# Editing a nanobody against an Actinomycetes HIT domain-containing protein

Target, a HIT domain-containing protein from an Actinomycetes bacterium: MPSEPEDCLFCGLVADGDHVASADGFVAIRDINPLSDTHLLVLPERHVDTFKDIDAFPDEEAGRMLRFVAETARAVGLEDYRVLVNVGAGAGQTIFHLHWHVLGGRVDAGRVATALADVKG

Starting nanobody, numbered sequentially along the chain: DVQLVESGGGLVQPGGSLRLSCAASGRTSSIYFMGWFRQAPGKAREFVVAITKTGFILDAVSLEGRFTISRDNAKNTVYLQINSLRPEDTAVYYCASSDSGDFINLRGSKPYDYWGQGTLVTVSS

Predicted structure:
Amino acid sequence: MPSEPEDCLFCGLVADGDHVASADGFVAIRDINPLSDTHLLVLPERHVDTFKDIDAFPDEEAGRMLRFVAETARAVGLEDYRVLVNVGAGAGQTIFHLHWHVLGGRVDAGRVATALADVKG
Amino acid sequence: DVQLVESGGGLVQPGGSLRLSCAASGRTSSIYFMGWFRQAPGKAREFVVAITKTGFILDAVSLEGRFTISRDNAKNTVYLQINSLRPEDTAVYYCASSDSGDFINLRGSKPYDYWGQGTLVTVSS
């Protein structure tokens, strides 16, 4: 039962955190270790571990999630931005609650290169 | 044209709560989003929260979730619930709206076409 683990940091932030944006079923929060001038994390309120588990979402909810990512970027003033998701520990996912990275403004190329580098282990 | 009228301001104690209303009239079917701004004495006007007609909400993170926007579509009214009031929340609160879904930054004042005259909230120290 992966939907509500008591140890999930992001489930806690969904419940208690300061949200930059929200809609029914979704929140956006600030990344505490930003890779760029604007770095948001967009996540469903429902706990789903990874993008591999996307079929846990009904089609309408999945579509609203994608639209919420785009609307959040627009609402905070991003014209051009990067959207990415790390899928699994081997690809750098460290918190197992599905979340999208929205990166805008000046990007710290060294930190992005490190984040995209092959994660050994 | 759209007319916006704020109400619900007043004097409150620290730690208290207050609910502001913004009633829209005129061409209200064209409204795409509404928001709240505030201006404390001697300070620049700052963004508080906005809501679109589809229910998307943008918050000012610095307000720590104490400000909640909601909407009654039947009455063309948005509400601002302010909880855990602090002296630094003392300000004139302005409601604003826009007809355009072609916005870029809801936190700035440029996308908002219509503004109310404001309602004063005073939090006693």

None of these binders has been made or tested; all structures and binding effects are predictions.

## Design 1

Problem: What does N105V, in the binder's CDR3 loop, do to the starting design?

Solution: The edit is predicted to be very damaging. Asn105 rests against target Gly77, whereas the valine variant has no reliable placement on the target. A branched, nonpolar side chain may disturb the local loop shape. The starting design remains the parent.

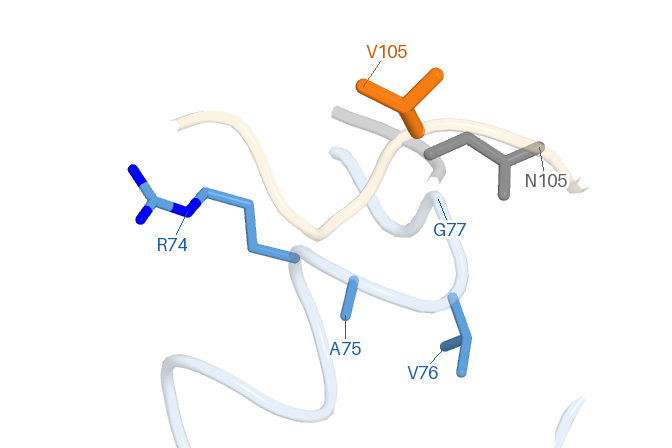
N105V overlaid on the parent's pose near target Arg74 to Gly77, with the old side chain gray, the new one orange and the target's residues blue. Here and below, any dashes link polar atoms that lie close in one sampled model; the discussion ignores those that don't recur across predictions.

## Design 2

Problem: How does the CDR2 edit D59T fare?

Solution: The modelled interaction gets weaker, and the edit is dropped. Binder Asp59 forms a main-chain hydrogen bond with target Val20, while threonine leaves the binding position uncertain. Either residue could supply that bond, so the contacts do not explain the loss.

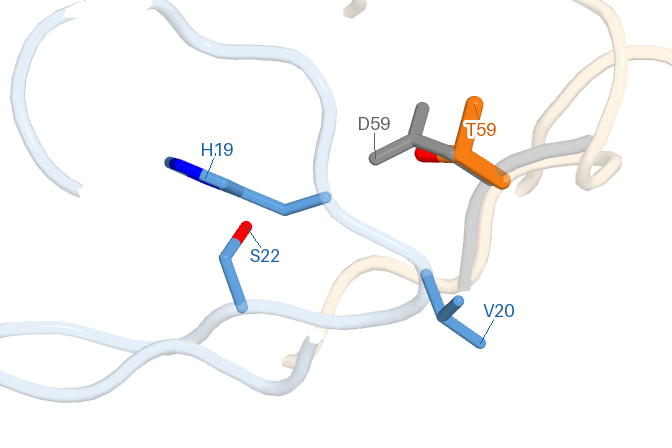
D59T beside target His19, Val20 and Ser22.

## Design 3

Problem: What follows from combining G55N and F56Y in CDR2?

Solution: The pair is expected to hurt badly. Binder Gly55 only grazes target Ser22 and Ala23, but Phe56 nestles among target Ala21, Phe68, Glu71, Thr72 and Ala75. Both edits add polar bulk around this largely nonpolar patch, and no dependable complex emerges. Their effects cannot be separated here, and neither is kept.

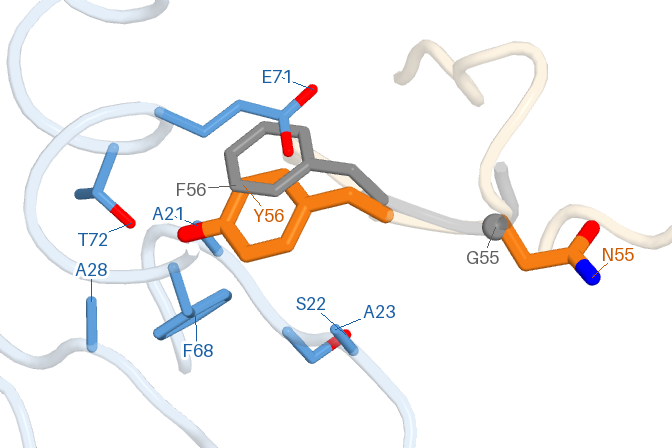
G55N and F56Y overlaid on the parent's pose, near target Ala21 to Ala23, Phe68, Glu71 and Thr72.

## Design 4

Problem: Does R107Y in CDR3 help or hurt?

Solution: It is predicted to be advantageous, and this design becomes the parent. Binder Arg107 leans on target Val76 and hydrogen-bonds to its backbone. Tyrosine keeps the packing without the bond, and binder Ile104 loses touch with target Gly77. An aromatic ring may cover the nonpolar valine better than a flexible, charged chain does.

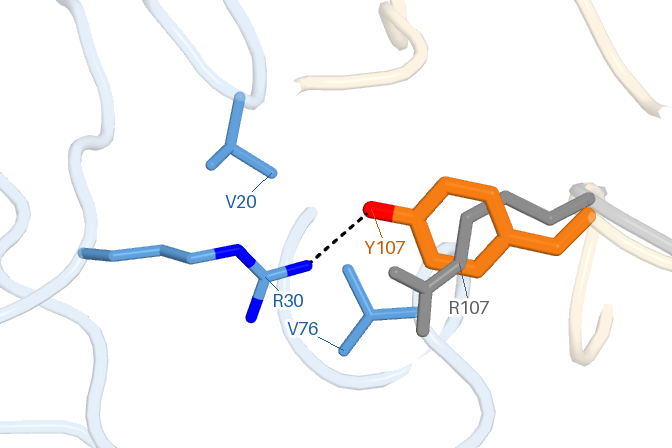
R107Y with target Val20, Arg30 and Val76.

## Design 5

Problem: With Tyr107 in place, what does the CDR3 edit F103Y do?

Solution: The modelled interaction gets much weaker. Binder Phe103 lies against Arg74 and Ala75 of the target helix, its backbone hydrogen-bonded to Arg74. Tyrosine adds only a hydroxyl, yet the variant cannot be placed with confidence. The contacts offer no clear reason, and the parent stands.

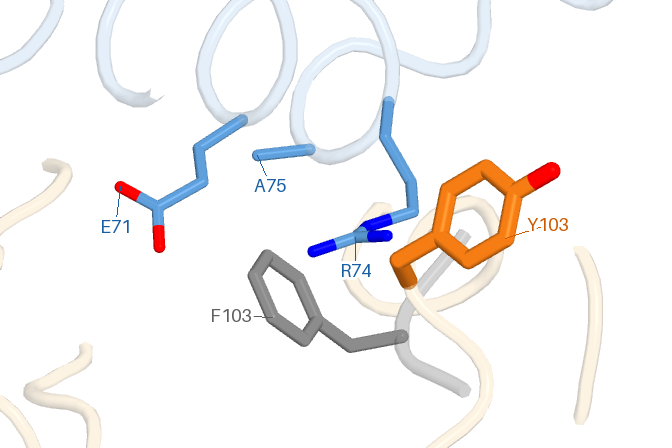
F103Y overlaid on the parent's pose beside target Glu71, Arg74 and Ala75.

## Design 6

Problem: What happens when F103Y comes with I104F and G108D, also in CDR3?

Solution: The combination is expected to help, and all three edits carry forward. Binder Tyr103 keeps phenylalanine's contacts and also reaches target Glu71, packing against it and forming a hydrogen bond. Where Ile104 touches target Arg74, Phe104 spreads over the target loop of Gly77, Leu78 and Glu79. Position 108 makes no lasting contact before or after. The backbones of binder Gly65 and Gly101 pick up hydrogen bonds to target Asp18 and Arg74, respectively.

Since F103Y alone is predicted to hurt, its value seems to depend on its companions. The broad Phe104 ring may steady the loop, but no single edit can take the credit.

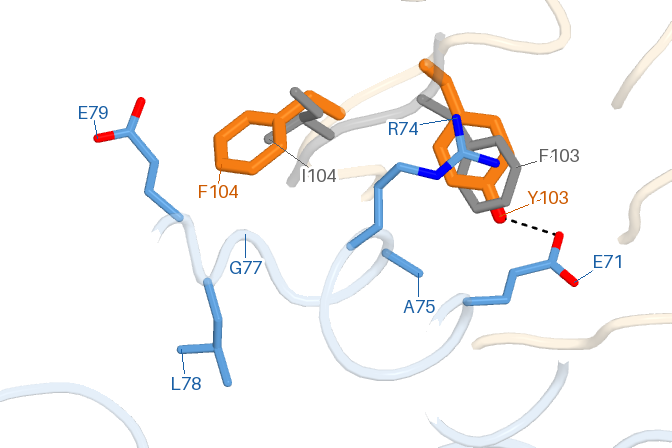
F103Y and I104F with target Glu71, Arg74, Ala75 and Gly77 to Glu79.

## Design 7

Problem: How does the new parent respond to Y107D?

Solution: The edit is expected to hurt severely and is discarded. Binder Tyr107 covers target Val76; with aspartate, no convincing arrangement is found. Arginine and tyrosine both offer reach and nonpolar surface, which the short, charged aspartate lacks and the valine probably requires.

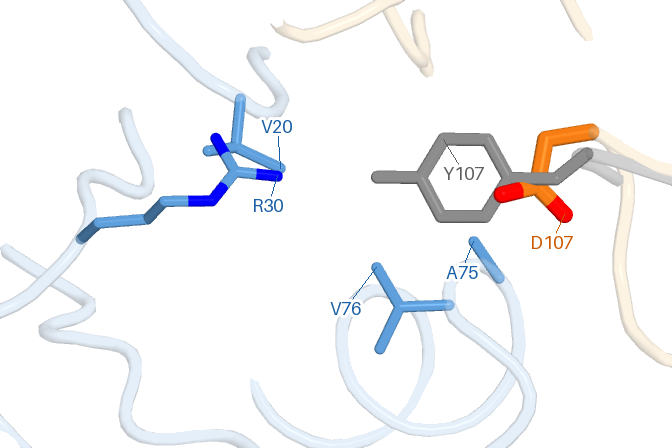
Y107D near target Val20, Arg30, Ala75 and Val76.

## Design 8

Problem: What is the effect of Y103D together with N105Y?

Solution: Together they are predicted to be highly damaging, so the parent is retained. Binder Tyr103 engages target Glu71, Arg74 and Ala75, while Asn105 touches target Gly77 and shares a main-chain hydrogen bond with Arg74. The variant's placement is unresolved. Asp103 may repel target Glu71, or Tyr105 may crowd the loop.

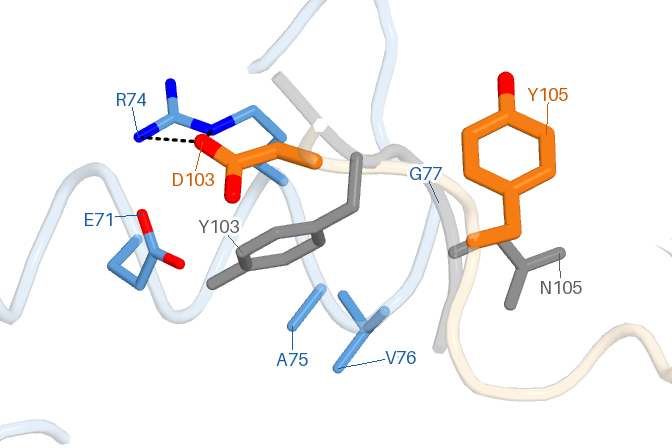
Y103D and N105Y near target Glu71 and Arg74 to Gly77.

## Design 9

Problem: How do F56Y and I57T in CDR2 fare alongside F104H in CDR3?

Solution: The modelled interaction gets far weaker, and none of the three is kept. Binder Tyr56 preserves phenylalanine's packing and adds a hydrogen bond to target Thr72. Thr57 retains isoleucine's main-chain bond with target Ser22 and adds another bond to that residue. His104, however, gives up the packing across target Gly77 to Glu79 and merely brushes Arg74 and Leu78.

That lost packing may contribute, as may the cost of stripping water from new polar groups. Extra hydrogen bonds do not guarantee a better design.

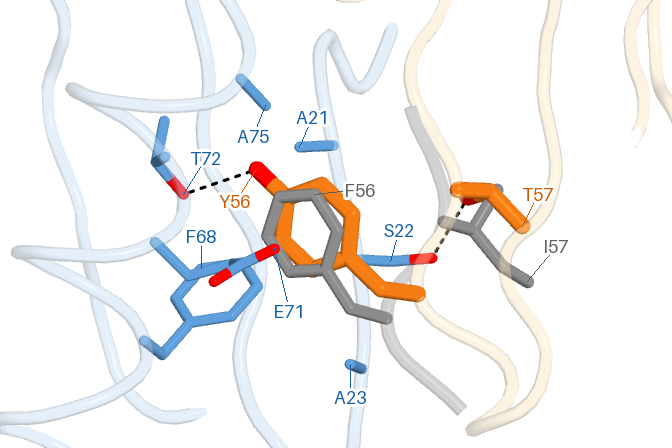
F56Y and I57T with target Ala21 to Ala23, Phe68, Glu71, Thr72 and Ala75.

## Design 10

Problem: What comes of the CDR2 edits T54Y, F56Y and L58E?

Solution: The set is expected to hurt greatly and is dropped. Binder Thr54 has no persistent target contact, Phe56 fills its patch beside target Phe68, and Leu58 sits against target Val20 and Ala75. The variant yields no trustworthy complex. A charge between those two nonpolar residues is plausibly costly, though L58E is not isolated.

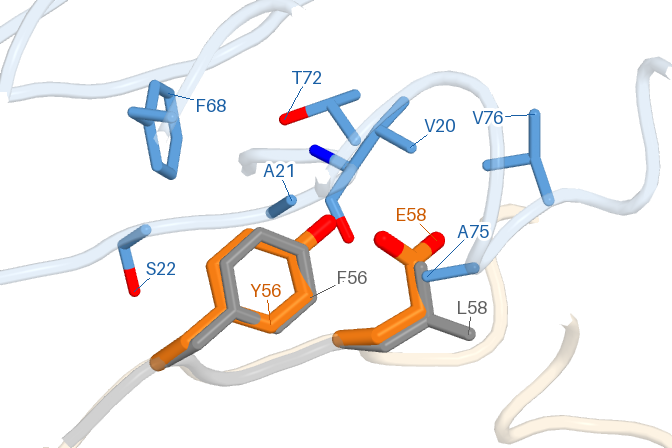
F56Y and L58E overlaid on the parent's pose, near target Val20 to Ser22, Phe68, Thr72, Ala75 and Val76.

## Design 11

Problem: What do S109E and P111T, farther along CDR3, do?

Solution: The modelled interaction gets stronger, and both edits pass into the parent. Neither position touches the target consistently, before or after, so contacts do not account for the gain. An indirect effect on loop shape or charge is possible.

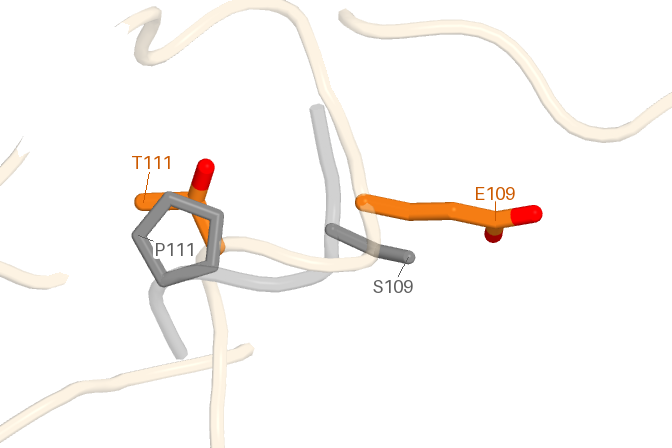
S109E and P111T, with no target residue close enough to be drawn.

## Design 12

Problem: How does this parent take F56T, G101Y and N105S?

Solution: The trio is predicted to be severely damaging and is not adopted. It removes the Phe56 ring from its target patch, puts a bulky side chain on binder Gly101, whose backbone bonds to target Arg74, and shortens Asn105 beside target Gly77. Any of these could explain why the binding position becomes uncertain.

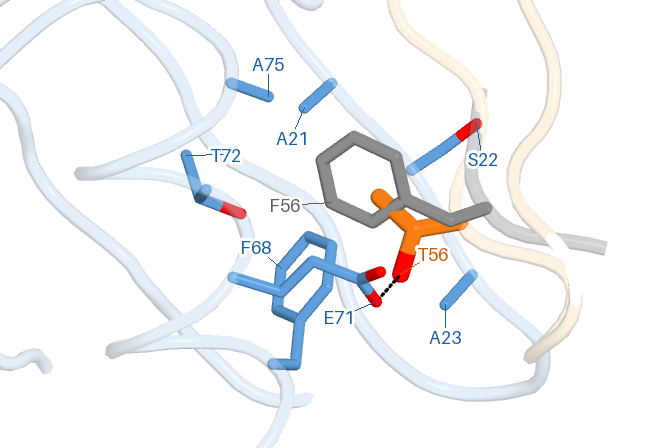
F56T among target Ala21 to Ala23, Phe68, Glu71, Thr72 and Ala75.

## Design 13

Problem: What results from T54G and F56G in CDR2?

Solution: The modelled interaction gets much weaker, leaving the parent unchanged. Binder Thr54 only skims target Glu71, whereas Phe56 bridges a target strand and helix. With both side chains gone, no reliable placement remains. The missing ring is a likely cause, although two glycines could also loosen the loop.

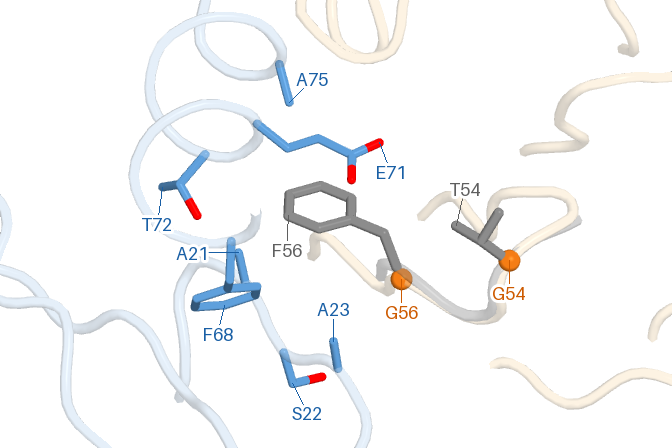
T54G and F56G overlaid on the parent's pose, near target Ala21 to Ala23, Phe68, Glu71, Thr72 and Ala75.

## Design 14

Problem: What does F56Y do on its own?

Solution: It is expected to hurt substantially and is dropped. The parent's ring sits snugly between target Ala21 and the helix bearing Phe68 and Ala75, but the tyrosine variant has no dependable fit. Design 9 shows that tyrosine can occupy the site and bond to target Thr72, yet every design containing it fares much worse. Burying the hydroxyl may cost more than that bond returns.

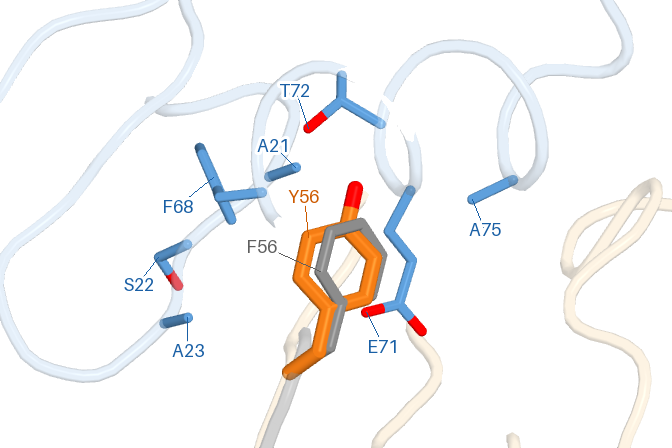
F56Y overlaid on the parent's pose, near target Ala21 to Ala23, Phe68, Glu71, Thr72 and Ala75.

## Design 15

Problem: What happens when D59E is paired with the reversion Y103F?

Solution: The pair is predicted to be strongly damaging, and the parent stays. Binder Glu59 keeps aspartate's main-chain bond with target Val20. Phe103 still holds target Arg74 and Ala75 but loses both packing and hydrogen bonding with Glu71, and binder Gly101 loses its bond to Arg74. This suggests that the Tyr103 hydroxyl matters in this setting, though D59E may share the blame.

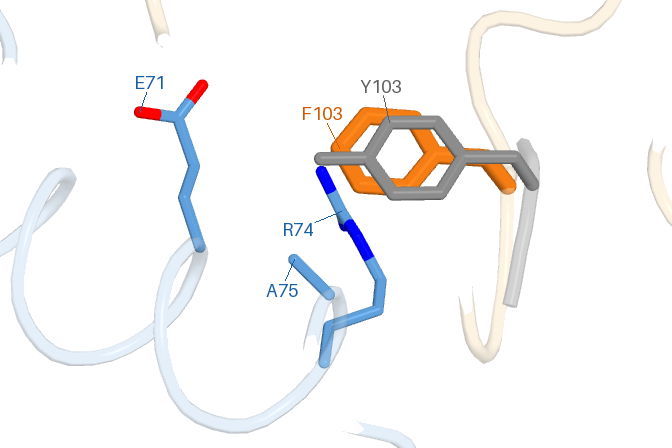
Y103F with target Glu71, Arg74 and Ala75.

## Design 16

Problem: How does Y103K fare?

Solution: The edit is expected to hurt and is not kept. Lysine might in principle pair with target Glu71, but it only grazes Arg74, forfeiting tyrosine's packing and hydrogen bonds. Binder Phe104 trades target Leu78 and Glu79 for Arg74, and framework residue Val61 shifts from target Arg30 to Val20. The ring at 103 apparently helps position its neighbour as well as covering the helix.

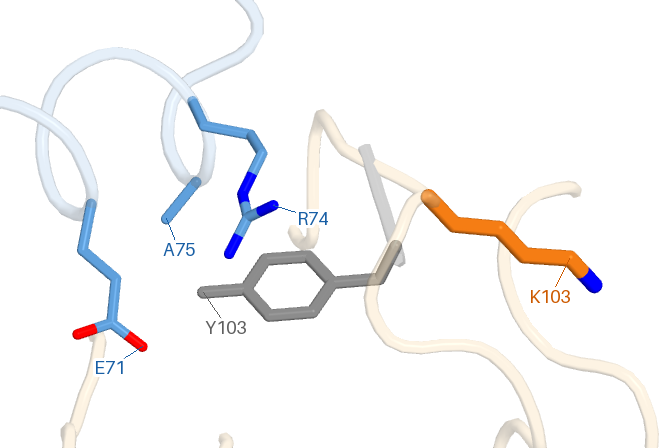
Y103K with target Glu71, Arg74 and Ala75.

## What this target wants from a binder

Design 11 is the best overall. It carries F103Y, I104F, R107Y, G108D, S109E and P111T, has a confidently modelled interface, and is predicted to bind far better than the starting nanobody.

Final sequence: DVQLVESGGGLVQPGGSLRLSCAASGRTSSIYFMGWFRQAPGKAREFVVAITKTGFILDAVSLEGRFTISRDNAKNTVYLQINSLRPEDTAVYYCASSDSGDYFNLYDEKTYDYWGQGTLVTVSS

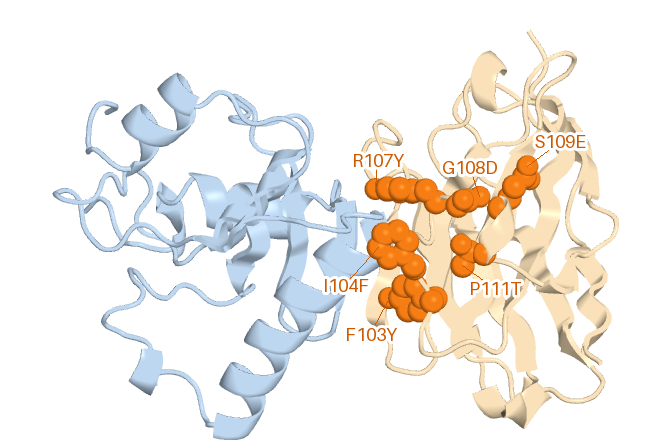
The whole final complex, with the target pale blue, the binder pale orange and side chains that differ from the start as orange spheres.

In CDR2, the predictions favor phenylalanine at 56, between the target's strand and helix, and even an added hydroxyl is disfavored. Binder Ile57 and Asp59 pair through their backbones with target Ser22 and Val20, while nonpolar Leu58 covers Val20 and Ala75. Framework residues Val61 and Gly65 extend the interface to target Arg30 and Asp18.

In CDR3, they favor aromatic rings along the end of the target helix and the following loop: Tyr103 at Glu71, Phe104 over Gly77 to Glu79, and Tyr107 on Val76. Tyr103 is favored only in company, having arrived with Phe104 and Asp108. Binder Gly101, Asn105 and Leu106 supply backbone bonds to target Arg74 and Ala75. Glu109 and Thr111 are favored as a pair, without direct contact.

The predictions argue against tyrosine at 56, threonine at 59, lysine at 103, valine at 105 and aspartate at 107, each examined as a single edit. They also caution against giving up ring packing in exchange for more polar groups.